Nanobody edits against a DeoR family transcriptional regulator

A leucine at the end of a helix, offering both a hydrophobic side chain and backbone for hydrogen bonding, marked this site on a DeoR family transcriptional regulator from Oscillospiraceae. All structures and effects on binding here came from modeling and had not been tested experimentally.

Target, possibly a single domain of the protein: MENKSIEEIANSQKNFLSTKEVAAVLGISPLTFRRRVEEYAELFPIERVGRIYRIPKEPFIAYVRTGKAHK

Starting nanobody: EVQLLESGGGLVQPGGSLRLSCAASGRTSSLFAMGWFRQAPGKGREFVATIRVLSDKTYYGDSVKGRFTISRDNSKNTAYLQMNSLRAEDTAVYYCAASAGLFPHFTLPEDYNYWGQGTQVTVSS

The two are predicted to dock like this:
């Protein structure tokens, strides 16, 4: 299975995910994620640090599991 | 691959009801959503309703909200569209669609990877 399991990411020691990791869980390409990043930012936090995005893991996992926005 | 098979279309009088079914088969574990679009002659595809696989959260197009209900049977990989209070403007080919991507609202045809062949719904006196 090419996309990472939500359980693998939930169990990792990471506090933040990259756009590549988030896109894999969402089942989309990183390009598609970046093109729609403002829509996704309404649903889970997306932080910009310099020129890259990072995504807090726990609110993202909660969104994937519930379909509801999480901060 | 995922295959989608719609059923339940037909002819009904205004104010009547129909229930559409969409059975998914194949690699269904990759799906995040199942939904319905419709297309009337000479028009583009219109979003009708979608349900998320994991959470059963539902989304409806404005023109059907309050009249149509989407639901799912997890054990059968089947989505249902209960259509009540049907009107002539509901006449269309209804397409089942499924997505292997998790999108914010699932309202765009490009959000969906798999499509059924369609079932005709005709609302006429």
């Amino acid at each position: 299975m090419e996309n990472k399991s939500i359980e693998e990411i939930a169990n990792s020691q990471k506090n933040f995910l990259s756009t590549k990791e988030v896109a894999a869980v969402l089942g989309i390409s990183p390009l598609t994620f970046r093109r729609r990043v403002e829509e996704y930012a309404e649903l889970f936090p997306i932080e910009r640090v310099g020129r890259i995005y990072r995504i807090p893991k726990e609110p993202f996992i909660a969104y994937v599991r519930t379909g509801k926005a999480h901060k | 691959e995922v295959q989608l098979l719609e059923s339940g279309g037909g002819l009904v009088q205004p104010g009547g009801s129909l229930r559409l079914s969409c059975a998914a088969s194949g690699r269904t574990s990759s799906l995040f959503a199942m939904g319905w679009f419709r297309q009337a002659p000479g028009k583009g595809r219109e979003f009708v309703a979608t349900i998320r696989v994991l959470s059963d959260k539902t989304y409806y197009g404005d023109s059907v909200k309050g009249r149509f209900t989407i639901s799912r049977d997890n054990s059968k990989n089947t989505a249902y569209l209960q259509m009540n209070s049907l009107r002539a403007e509901d006449t269309a080919v209804y397409y089942c669609a499924a997505s292997a991507g998790l999108f914010p609202h699932f309202t765009l045809p490009e959000d969906y990877n798999y499509w059924g062949q369609g079932t005709q719904v005709t609302v006429s006196s």

Numbering ran sequentially along each chain, without an antibody scheme. The nanobody met that leucine, target Leu26, with Phe32 of CDR1 and Leu102 of CDR3, while CDR2 lay along target Val64 to Gly67. Each candidate was built on the reference, meaning the best design so far, and compared with it.

Taken on its own, p.Gly101Tyr appeared to disfavor predicted binding strongly. In CDR3, Gly101 had only grazed target Leu26, Gly27 and Ile28, and the tyrosine variant could not be docked reliably. The ring may have lacked room, or the loop may have needed glycine's backbone freedom.

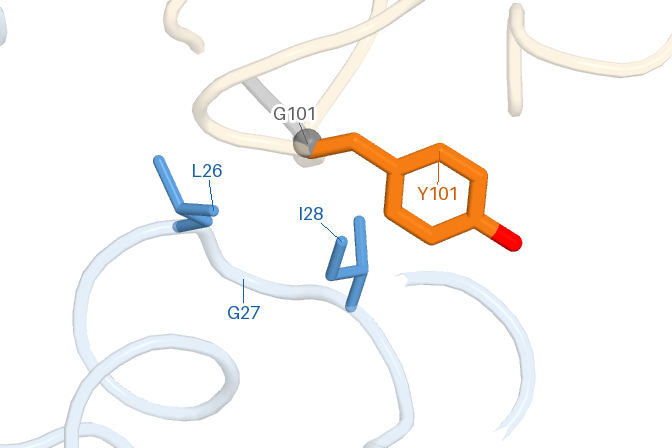
The p.Gly101Tyr variant is overlaid on the reference pose near target Leu26, Gly27 and Ile28, with the old side chain gray, the new one orange and target residues blue. In every panel, a dashed line is a polar contact in that particular model; some don't hold up in repeat predictions, and the text doesn't count them.

Our model suggested that p.Phe103His with p.Pro104Asp greatly hindered recognition of the target. Binder Phe103 had rested against target Ile28 and Arg36, and Pro104 against Glu39, Tyr40 and Leu43. No dependable complex emerged. Both replacements were more polar, and aspartate might have repelled Glu39, but their effects could not be separated.

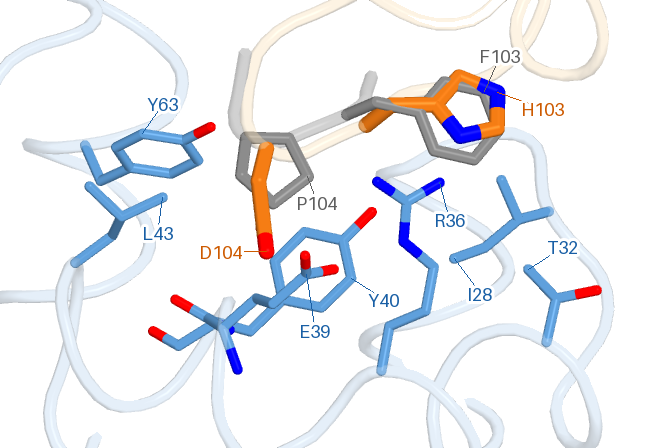
The p.Phe103His and p.Pro104Asp edits are overlaid on the reference pose near target Ile28, Arg36, Glu39 and Tyr40.

Swapped into the reference, p.Phe32Thr severely impaired predicted binding. The binder's ring had lain against target Leu26, and with threonine the placement became uncertain. The short side chain probably could not cover the leucine.

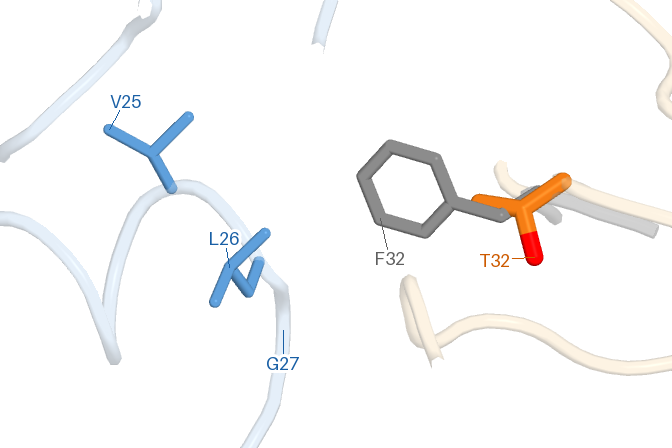
The p.Phe32Thr edit is shown with target Val25, Leu26 and Gly27.

With p.Phe32Ile and p.Gly101Asp, predicted binding went down sharply. No trustworthy pose remained. Isoleucine kept a hydrophobic group but removed the flat ring facing target Leu26, while aspartate added charge where glycine had skimmed the target. Either could have been responsible.

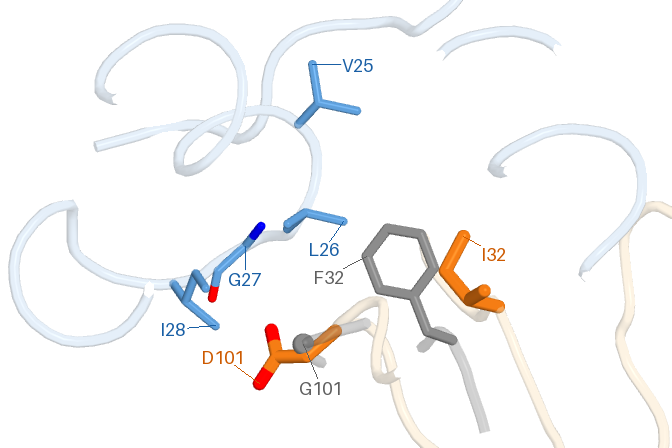
The p.Phe32Ile and p.Gly101Asp edits are shown with target Val25 through Ile28.

By itself, p.Pro104Val appeared highly unfavorable for modeled binding. The fit against target Glu39, Tyr40 and Leu43 gave way to an unresolved arrangement. Valine is nonpolar and similar in size, so proline's ring shape or its restraint of the CDR3 backbone likely mattered.

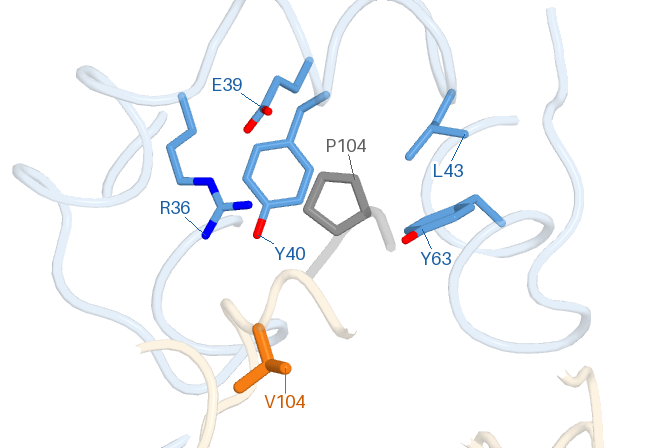
The p.Pro104Val variant is overlaid on the reference pose near target Glu39, Tyr40 and Leu43.

The model indicated that p.Leu102Phe greatly hindered recognition. Binder Leu102 had nestled among target Leu26, Tyr63 and Val64, with its backbone hydrogen-bonded to the Leu26 backbone and to Tyr40. Phenylalanine yielded no convincing complex, perhaps because its larger ring pushed that backbone out of position.

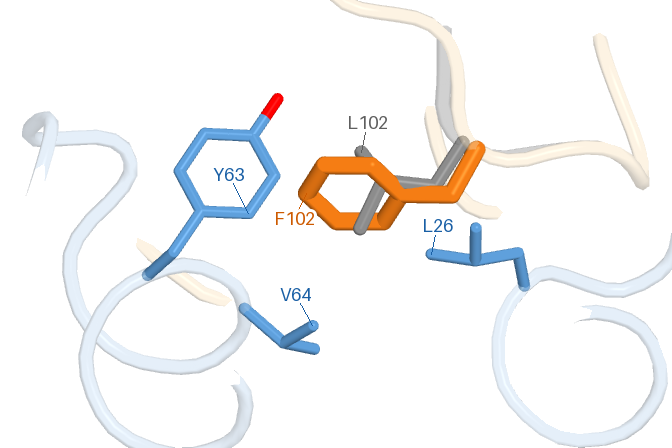
The p.Leu102Phe edit is shown with target Leu26, Tyr63 and Val64.

Introduced together, p.Leu102Met and p.Pro104Asn severely impaired predicted binding. The binder no longer settled reliably on the site. Methionine replaced the branched side chain against target Leu26, Tyr63 and Val64 with a flexible one, and asparagine removed the proline beside Tyr40. This pair left methionine's own effect unknown.

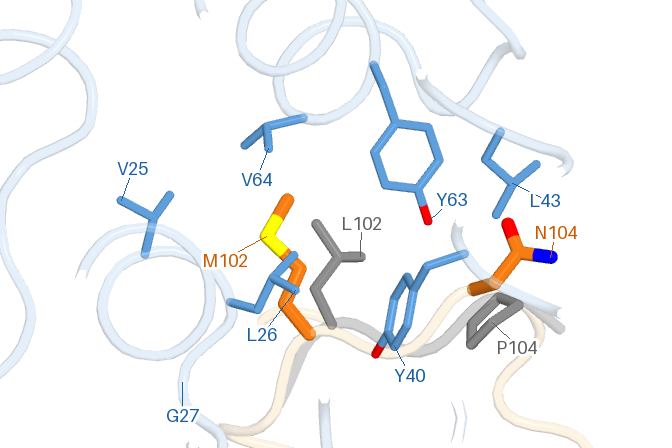
The p.Leu102Met and p.Pro104Asn edits are overlaid on the reference pose near target Leu26, Tyr40, Tyr63 and Val64.

Expected binding fell steeply with p.Gly101Arg and p.Asp111Gly. The pair put a long cation beside target Leu26 to Ile28 and removed the CDR3 carboxylate that had formed a salt bridge with target Arg36. The pose became uncertain, possibly through crowding, the lost charge pairing, or both.

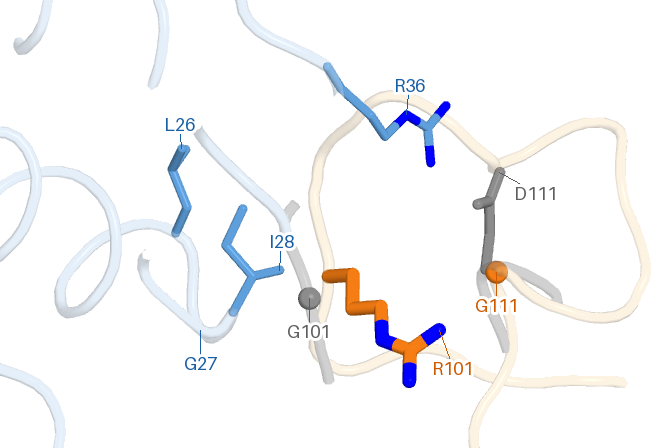
The p.Gly101Arg and p.Asp111Gly edits are overlaid on the reference pose near target Leu26, Gly27, Ile28 and Arg36.

Taken together, p.Lys57Asn and p.Phe103Tyr appeared to favor predicted binding, and this candidate became the reference. In CDR2, Lys57 had hydrogen-bonded to the backbone of target Gly67, whereas asparagine only brushed Thr66, Gly67 and Lys68. Tyr103 kept the contact with target Ile28 but not with Arg36. These sparser contacts did not explain the gain, and neither edit could be credited alone.

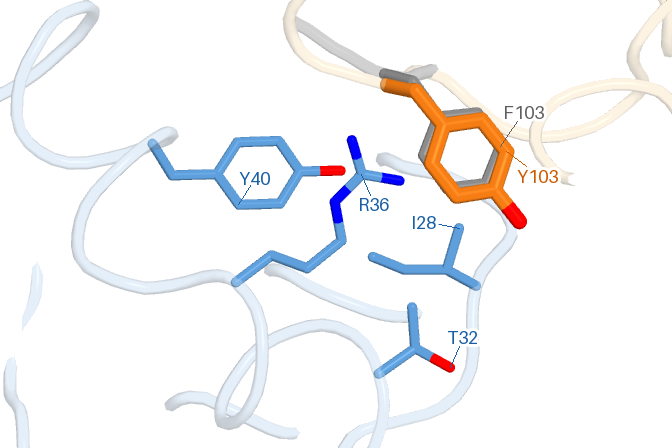
The p.Phe103Tyr edit is shown with target Ile28, Thr32, Arg36 and Tyr40.

Our model suggested that p.Pro104His greatly hindered recognition. In the new reference, the proline sat against target Glu39 and Tyr40, and histidine left no credible pose. As with valine, losing proline's shape or rigidity was a plausible cause.

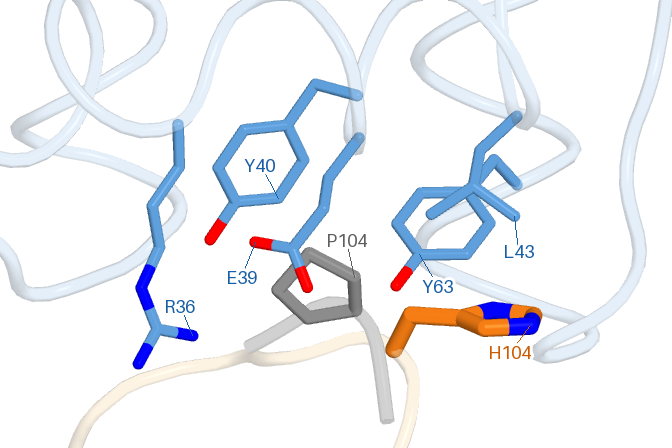
The p.Pro104His edit is shown with target Arg36, Glu39, Tyr40 and Leu43.

Placed in the reference, p.Leu102Pro and p.Tyr103Trp severely impaired modeled binding. The complex could not be placed with any certainty. Proline lacks an amide hydrogen and could have disturbed the binder's backbone pairing with target Leu26, while tryptophan added bulk beside Ile28. The blame could not be divided.

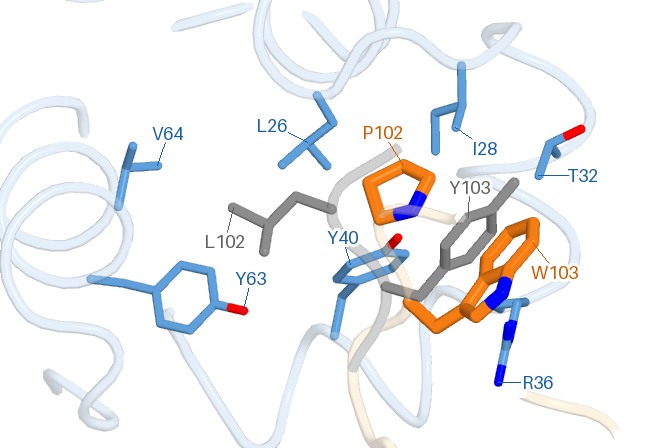
The p.Leu102Pro and p.Tyr103Trp edits are shown with target Leu26, Ile28, Tyr40 and Tyr63.

With p.Ser55Ile, predicted binding went up, and the edit was carried forward. In CDR2, serine had touched target Thr66 and hydrogen-bonded to its backbone. Isoleucine kept only the packing, and binder Arg52 lost its contact with target Gly67. A larger nonpolar surface against the threonine presumably outweighed these losses.

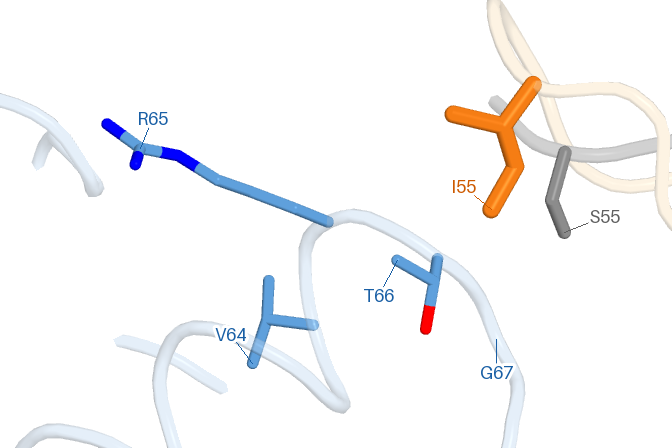
The p.Ser55Ile edit is shown with target Val64 through Gly67.

As a pair, p.Phe32Tyr and p.Asn57His appeared to favor predicted binding, and both entered the reference. Tyr32 kept a ring on target Leu26, reached Glu2 and gained a hydrogen bond to the Val25 backbone, plausibly through its hydroxyl. Asn57 had by then rested on target Gly67, whereas histidine hydrogen-bonded to that backbone and lay against both Gly67 and Lys68. Either set of new contacts could have supplied the gain.

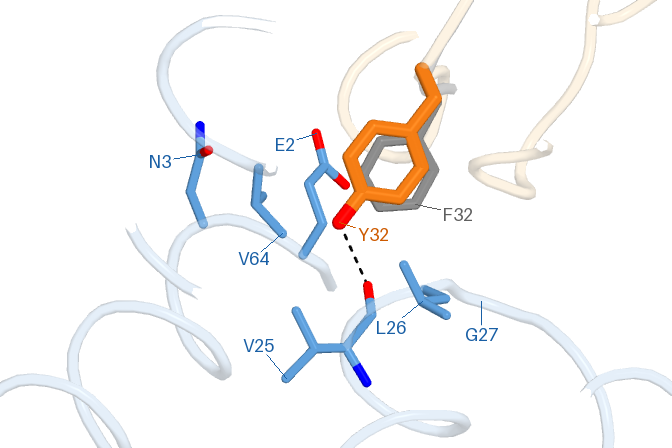
The p.Phe32Tyr edit is shown with target Glu2, Val25 and Leu26.

The model suggested that p.Ser30Arg did not appreciably affect recognition, and the edit was not kept. Ser30 in CDR1 had made no lasting contact, while arginine reached target Asn3. That peripheral touch apparently added little.

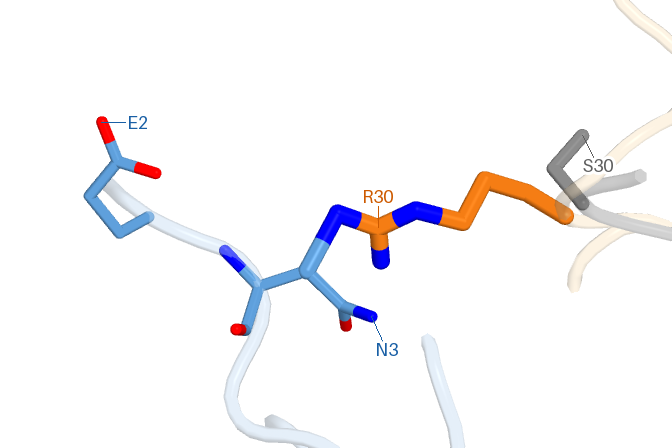
The p.Ser30Arg edit is shown with target Glu2 and Asn3.

Swapped into the reference, p.Pro104Ser severely impaired predicted binding. Proline's fit against target Glu39 and Tyr40 was again replaced by an unreliable pose. Since even a small residue fared this way, crowding alone was unlikely to explain the position's sensitivity.

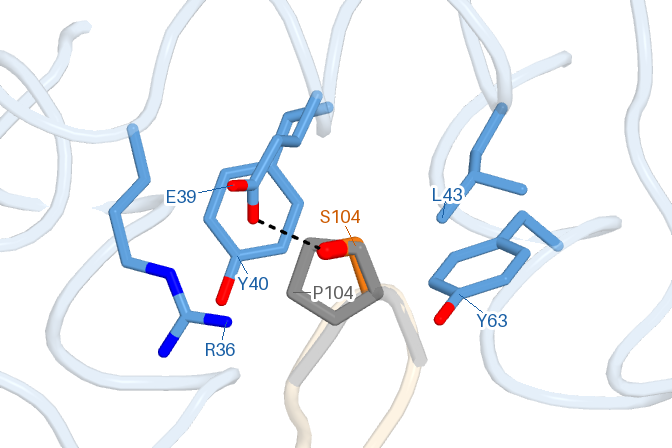
The p.Pro104Ser edit is shown with target Arg36, Glu39, Tyr40 and Leu43.

Predicted binding went down with p.Tyr32Ser and p.His57Met. Ser32 held none of tyrosine's contacts with target Glu2, Val25 and Leu26. Met57 still touched target Gly67 but lost the hydrogen bond and the Lys68 contact. Elsewhere, binder Arg52 lost its bond to the Val64 backbone and Leu102 its packing on Tyr63, although Pro104 picked up Arg36. The edits seemed jointly to loosen the wider interface.

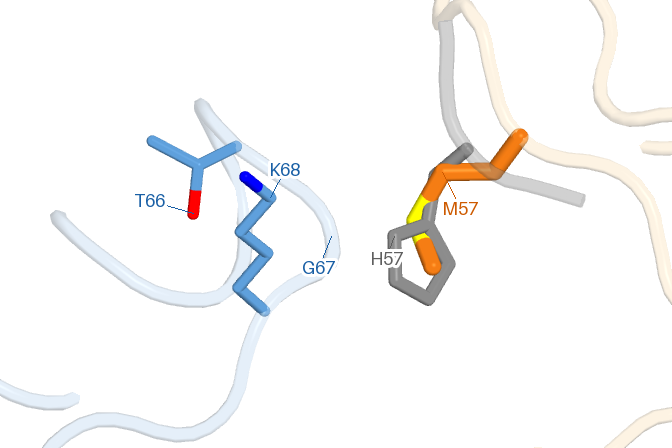
The p.His57Met edit is shown with target Thr66, Gly67 and Lys68.

The best design overall carried p.Phe32Tyr, p.Ser55Ile, p.Lys57His (reached through asparagine) and p.Phe103Tyr. It was predicted to bind far better than the starting nanobody, with a confidently modeled interface.

Final nanobody: EVQLLESGGGLVQPGGSLRLSCAASGRTSSLYAMGWFRQAPGKGREFVATIRVLIDHTYYGDSVKGRFTISRDNSKNTAYLQMNSLRAEDTAVYYCAASAGLYPHFTLPEDYNYWGQGTQVTVSS

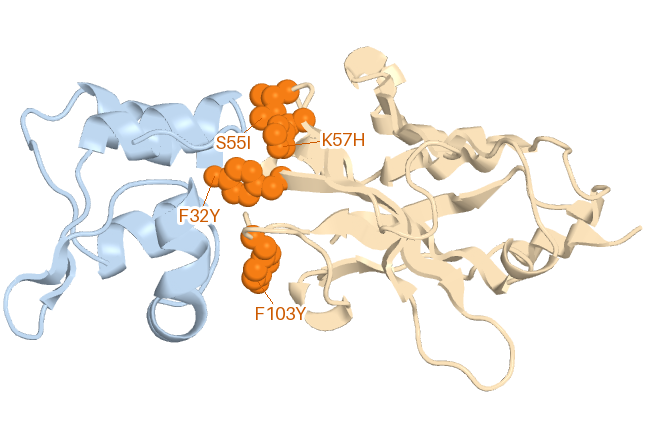
The whole final complex is shown with the target pale blue, the binder pale orange and the side chains that differ from the start as orange spheres.

For this target, the predictions favored a closely fitted CDR3. That meant glycine at binder position 101, leucine at 102 against target Leu26, Tyr63 and Val64 with its backbone hydrogen bonds intact, and proline at 104 against Glu39 and Tyr40. Tyrosine at 103 on target Ile28 and the Asp111 salt bridge to Arg36 completed the loop's contacts, though neither was tested in isolation.

Around that core, the predictions favored an aromatic ring at binder position 32 over target Leu26, with tyrosine also able to bond to the Val25 backbone. In CDR2 they favored nonpolar isoleucine at 55 against target Thr66, alongside His57 and the unedited Arg52, which bonded to the backbones of Gly67 and Val64 respectively. They argued against bulk at binder position 101, phenylalanine at 102, a small polar residue at 32 and every replacement tried for Pro104.